Designing a nanobody against acylphosphatase

The target is acylphosphatase (acyP) from Lacticaseibacillus paracasei.

Target sequence: MVKLAKQIVVRGRVQGVGFRWATKMIADNLDISGTIENRSDGSVFIQAAGEPLNLAKFVAKVKAGPNPYANVSTYEEQPLEDVPNFRGFQVTG

Starting nanobody, numbered sequentially along the chain: QVQLVESGGGVVQPGRSLRLSCAASGFTFSRYDMGWYRQAPGKQRELVATISDSGGYTNYADSVKGRFTISRDNSKNTMYLQMNSLKPEDTAVYYCAKDIFLPLPGYMDYWGQGTQVTVSS

Here is the predicted structure of the unmutated complex.
């Protein structure tokens, strides 16, 4: 079983709109592990790991906005080569 | 048990101000984005304003920008809505809300009981 991991930064109307908790719901339903936090520059930072198809579904839902109040204007990702041993998907900040 | 209790509503004339409060308990208030919704008779509930967990980022519906200000005091577990230059179209029941997100199947929002704001001459 192969798992992939990604580091993601999103910008737009992504803070103060329930983005992190909506994203956690999506992650839990897709068995994606990782973390999500607000950054001081207004962006949201995500680390996400899971099976390739589920991770692709997760990314698609994040890009589309995890709720109607969120608007993702920019999306950036990088692969994580060293997959951390995440315990579920956690809102860390 | 999550509890949200709104207060500060009333009947006011157009152009006047009101300040709503939302007292929160039963959860770690400082970890959650919060928001104010309103619902006028016969209409869908609409988002009015949101505020990030730290208070550093806010968002407003276009209809209230420049007139309403959302704020929070995490030490008092309280969120506020300062409503200036009130118009009759602001008449609604106002609700505070935790975890403002579209439901994916199987999850719930938490709402208060609401406080009535009536703007009429």
């Amino acid at each position: 079983m192969v798992k992939l991991a990604k580091q993601i930064v999103v910008r737009g109307r992504v803070q103060g709109v329930g983005f992190r908790w909506a994203t956690k719901m999506i992650a839990d339903n897709l068995d994606i592990s990782g973390t999500i936090e607000n950054r001081s520059d207004g962006s949201v930072f995500i680390q996400a790991a899971g099976e390739p198809l589920n991770l692709a579904k997760f990314v698609a839902k994040v890009k589309a906005g995890p709720n109607p109040y969120a608007n993702v204007s920019t999306y950036e990702e990088q692969p994580l080569e060293d997959v951390p041993n995440f315990r579920g998907f956690q809102v860390t900040g | 048990q999550v509890q949200l209790v709104e207060s500060g509503g009333g009947v006011v004339q157009p152009g006047r101000s009101l300040r709503l409060s939302c007292a929160a308990s039963g959860f770690t208030f400082s970890r959650y984005d919060m928001g104010w919704y309103r619902q006028a008779p016969g209409k869908q509930r609409e988002l009015v304003a949101t505020i990030s967990d730290s208070g550093g980022y806010t968002n407003y519906a276009d209809s209230v920008k420049g007139r309403f200000t959302i704020s929070r005091d995490n030490s008092k577990n309280t969120m506020y809505l300062q409503m200036n230059s009130l118009k009759p179209e602001d008449t609604a029941v106002y609700y505070c809300a935790k975890d403002i997100f579209l439901p994916l199947p199987g999850y719930m929002d938490y709402w208060g009981q609401g406080t009535q704001v009536t703007v009429s001459s």

Every structure and every effect on binding described here comes from computation, not from experiment.

1. What happens if the starting nanobody takes two mutations, D to I at position 33 in CDR1 and T to N at position 50 in CDR2? The design ranks far worse and is dropped. Binder D33 normally forms a salt bridge with target R20 and hydrogen bonds to the backbone of target G16, V17 and G18, while binder T50 also bonds to G16. Isoleucine cannot replace those polar contacts, a likely cause, but the new pose is unreliable and neither mutation is tested alone.

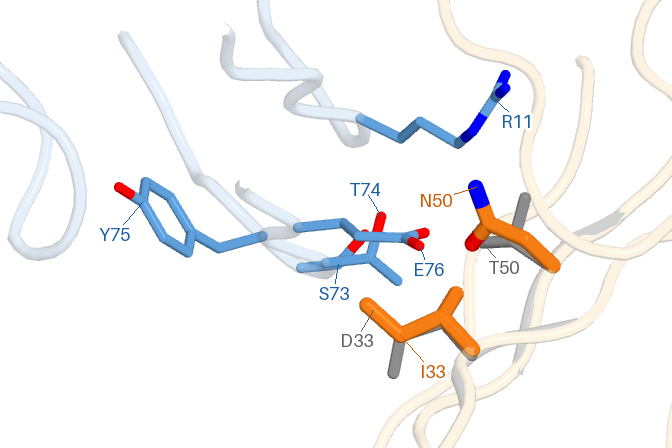
D to I at position 33 and T to N at position 50, overlaid on the new pose, with old side chains gray, new ones orange and target R11 and S73 to E76 blue. Dashes in these pictures mark polar contacts in a single prediction; a bond that most other predictions lack is treated as absent in the text.

2. How about T to Y at position 50, together with F to H at position 101 in CDR3? Predicted affinity decreases sharply, so the start remains the working design. Tyrosine may be too bulky to sit beside target G16, and histidine is more polar than the phenylalanine that rests against target A22 and N67. With no trustworthy pose, either could be responsible.

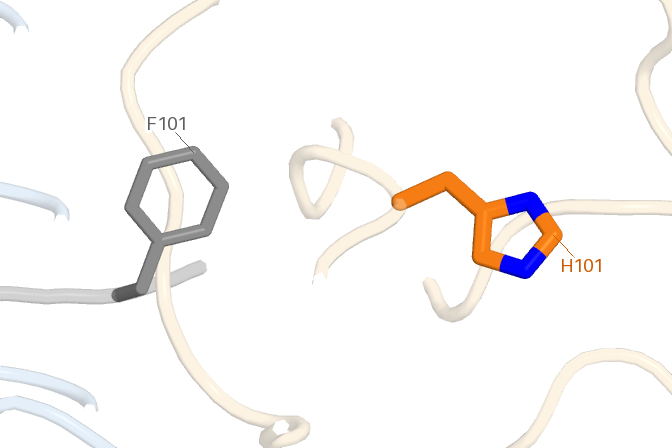
F to H at position 101, with the earlier binder overlaid on the new pose.

3. What does D to W at position 99 in CDR3 do? The ranking is about the same, and D99 stays. The aspartate only grazes target W21, whereas tryptophan packs against it, and binder L47 gains a backbone hydrogen bond to target Y69. Extra contacts alone do not guarantee a stronger modelled interaction.

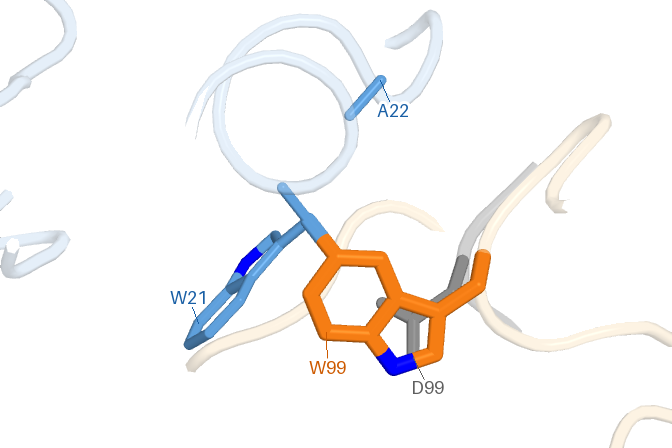
D to W at position 99, beside target W21 and A22.

4. What follows from pairing T to S at position 50 with L to T at position 102 in CDR3? Predicted affinity increases, and both mutations enter the working design. Serine keeps the hydrogen bond to the backbone of target G16, and binder N59 gains one there too. Binder L102 leaned on target P68, while the smaller, more polar threonine just brushes P68 and N67. The benefit cannot be assigned to either mutation individually.

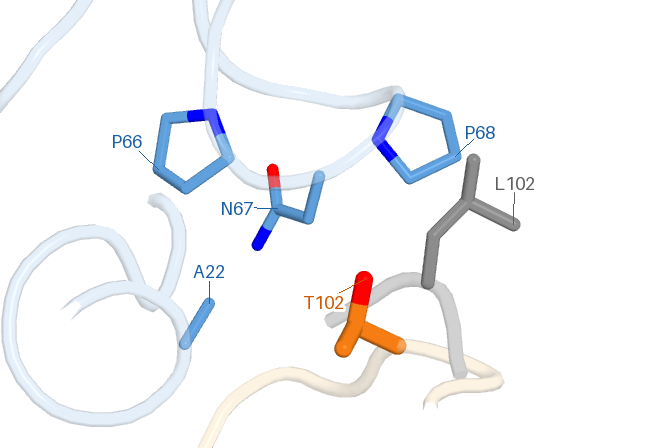
L to T at position 102, with target A22, P66, N67 and P68.

5. How does R to W at position 31 in CDR1 fare? The modelled interaction is essentially unchanged, so R31 is retained. Arginine's hydrogen bond to the backbone of target V91 gives way to glancing contact with target R20 and W21. Gains elsewhere, including a hydrogen bond from binder T102 to target N67, may offset the loss.

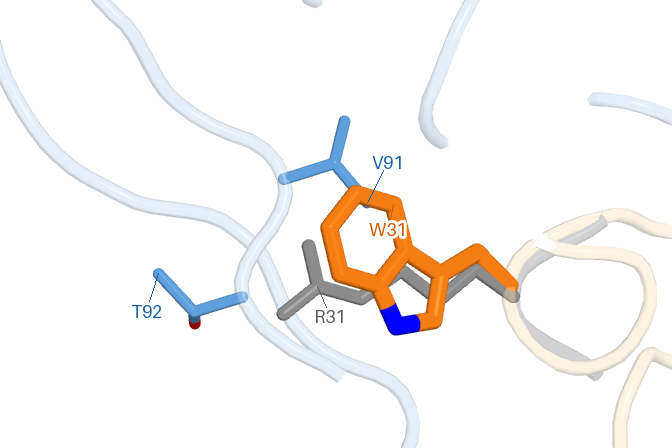
R to W at position 31, with target V91 and T92.

6. What is the effect of I to L at position 100 in CDR3? This ranks far better and becomes the working design. Both isomers pack against target V17 and Y69, so the visible differences lie around them. Binder Y37 gains a hydrogen bond to target Y69, and binder P103 and L104 settle against target P68 and I26, respectively, although binder S52 leaves target Q15. Moving the side chain's branch point may let the whole loop seat more comfortably.

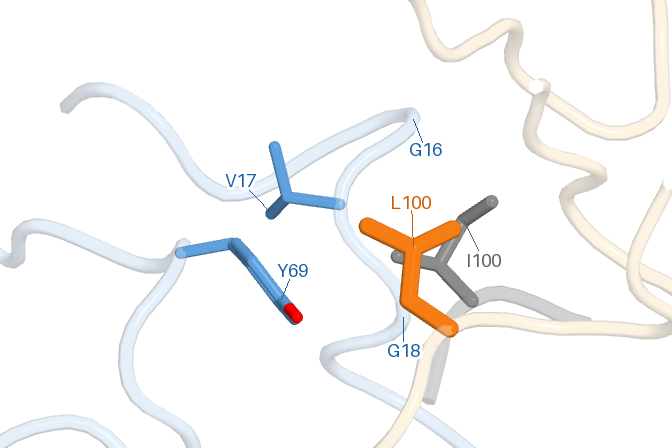
I to L at position 100, with target G16, V17, G18 and Y69.

7. Does Y to F at position 107 in CDR3 change the ranking? It stays about level, and the mutation is set aside. Either ring lies against target M25, suggesting that the tyrosine hydroxyl contributes little. Binder L104 loses its own contact with that methionine at no evident cost.

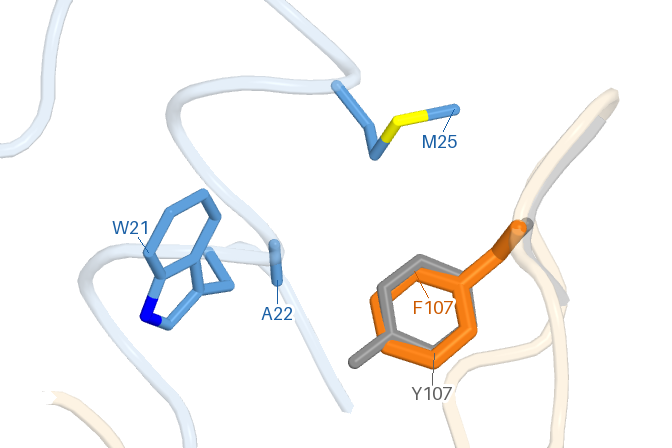
Y to F at position 107, with target W21, A22 and M25.

8. And Y to W at position 107? Predicted affinity again holds steady, leaving Y107 in place. The larger ring keeps target M25 and also reaches W21 and A22. All the aromatic residues tried here perform alike, so covering the methionine may be enough.

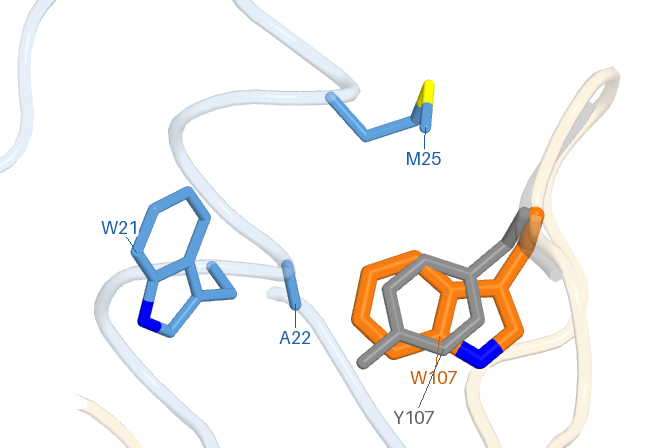
Y to W at position 107, with target W21, A22 and M25.

9. What comes of L to D at position 104 in CDR3? The modelled interaction gets much weaker, and the mutation is discarded. Leucine covers target helix residues A22, M25 and I26. Aspartate keeps only M25 of these, adding a hydrogen bond to target N29, and binder Y37 loses its bond to target Y69. The short side chain probably holds its charge too near a hydrophobic patch.

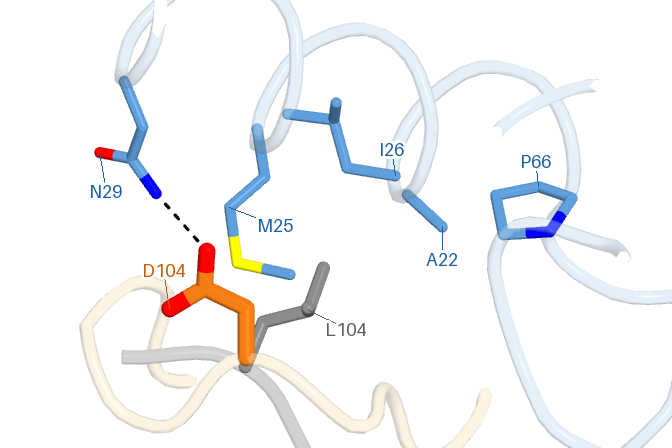
L to D at position 104, with target A22, M25, I26, N29 and P66.

10. How does L to E at position 104 compare with the working design? It ranks better and is carried forward. Glutamate packs against target M25 and I26, hydrogen bonds to N29 and forms a salt bridge with K61. One methylene longer than aspartate, it apparently preserves much of leucine's packing while delivering its charge to a partner beyond the patch.

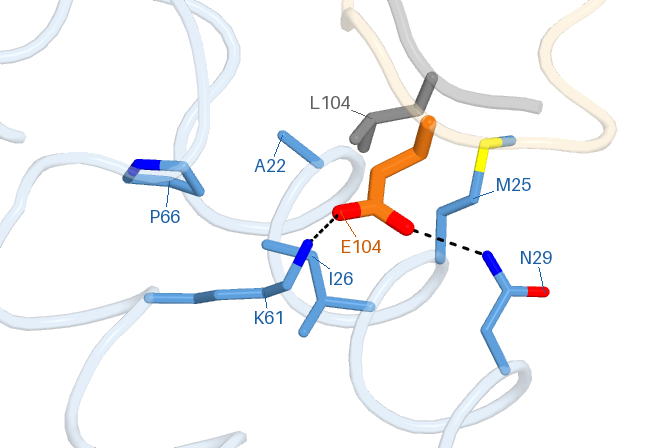
L to E at position 104, with target M25, I26, N29 and K61.

11. Where does I to L at position 51 in CDR2 rank? Far worse, so I51 stays. Both residues make only marginal contact with target G16, which does not explain the drop. Other contacts come and go, including a loss of the bond from binder Y37 to target Y69, so the effect may be indirect, through the shape of CDR2.

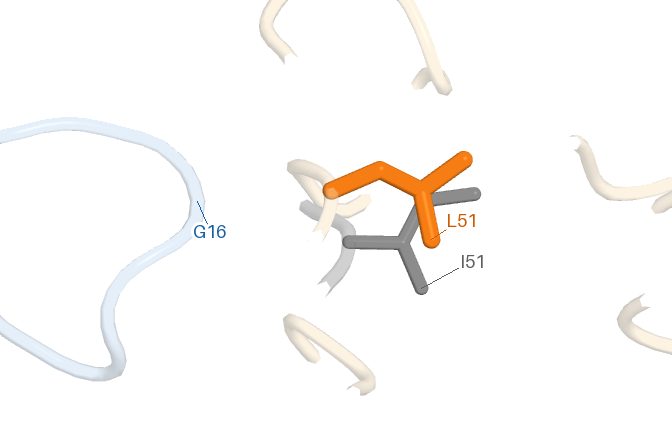
I to L at position 51, near target G16.

12. What if Y to V at position 32 in CDR1 accompanies S to L at position 50? Predicted affinity decreases steeply, and neither is kept. Valine lacks the ring that meets target W21, and leucine lacks the hydroxyl that bonds to target G16. Either loss could matter, but the complex is modelled too uncertainly to read its new contacts.

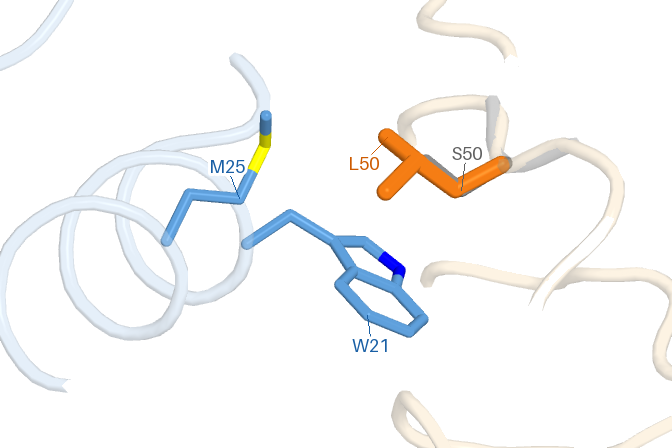
S to L at position 50, overlaid on the new pose, with target W21 and M25.

13. What about Y to E at position 32? The design ranks far worse, and Y32 remains. Glutamate still touches target W21 and even hydrogen bonds to it, but neighbouring binder R31 loses its bonds to target W21 and V91. An aromatic ring probably suits the tryptophan better and helps position CDR1.

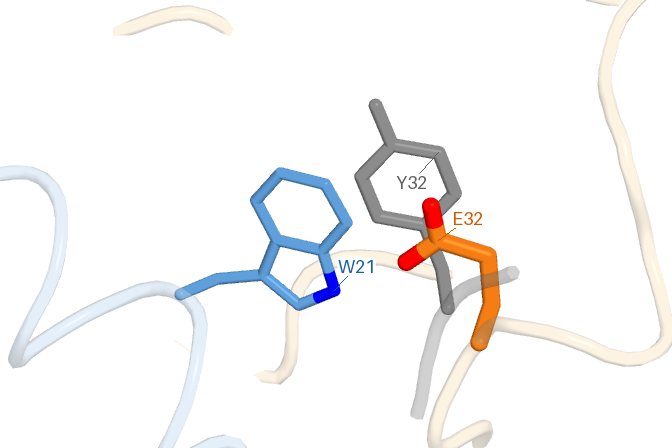
Y to E at position 32, beside target W21.

14. How does the design respond to N to K at position 59 in CDR2? The modelled interaction gets far weaker, so N59 is kept. Asparagine sits against target R13 and V17. Lysine retains only R13 and brings a positive charge close to that arginine, while binder Y57 loses its hold on target G42. Charge repulsion is the likely reason.

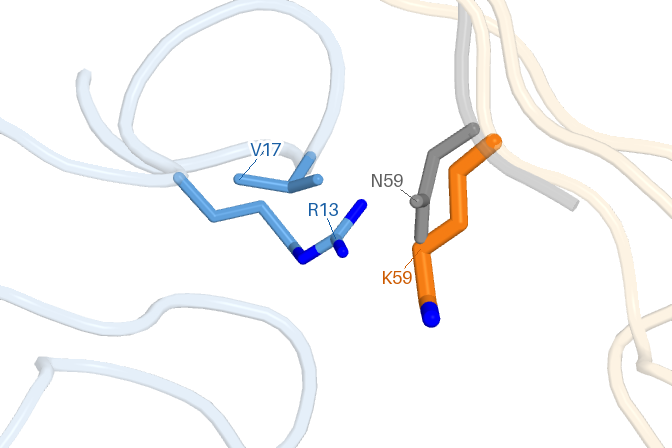
N to K at position 59, with target R13 and V17.

The best overall is design 10, which ranks far better than the start and has a confidently predicted interface. It carries T to S at position 50, I to L at position 100, L to T at position 102 and L to E at position 104.

Final sequence: QVQLVESGGGVVQPGRSLRLSCAASGFTFSRYDMGWYRQAPGKQRELVASISDSGGYTNYADSVKGRFTISRDNSKNTMYLQMNSLKPEDTAVYYCAKDLFTPEPGYMDYWGQGTQVTVSS

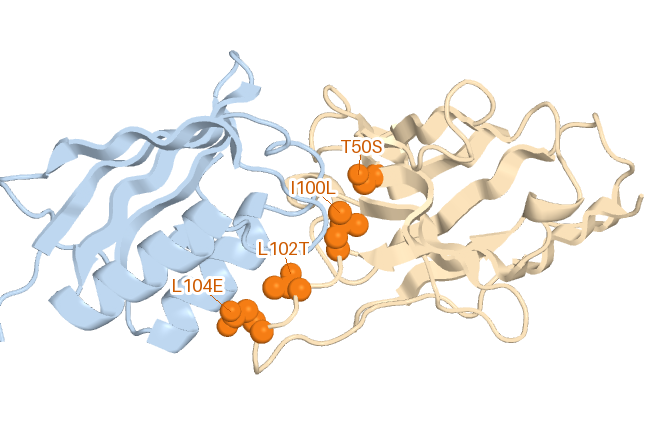
The final complex, with the target pale blue, the binder pale orange and side chains that differ from the start as orange spheres.

Against this target, the predictions favor small polar side chains facing the backbone of target G16 to G18: binder D33, which joins binder D53 in pairing with target R20, and serine or threonine at position 50. They favor leucine at position 100 against target V17 and Y69, and glutamate at position 104, long enough to pass target M25 and I26 and reach K61. Binder Y32 suits target W21, and neutral binder N59 suits target R13. Binder positions 31, 99 and 107 accept tryptophan without a clear gain.

The predictions argue against lysine at binder position 59, glutamate at 32, aspartate at 104 and leucine at 51. Larger residues at position 50 also look risky, although each is tried only alongside another mutation.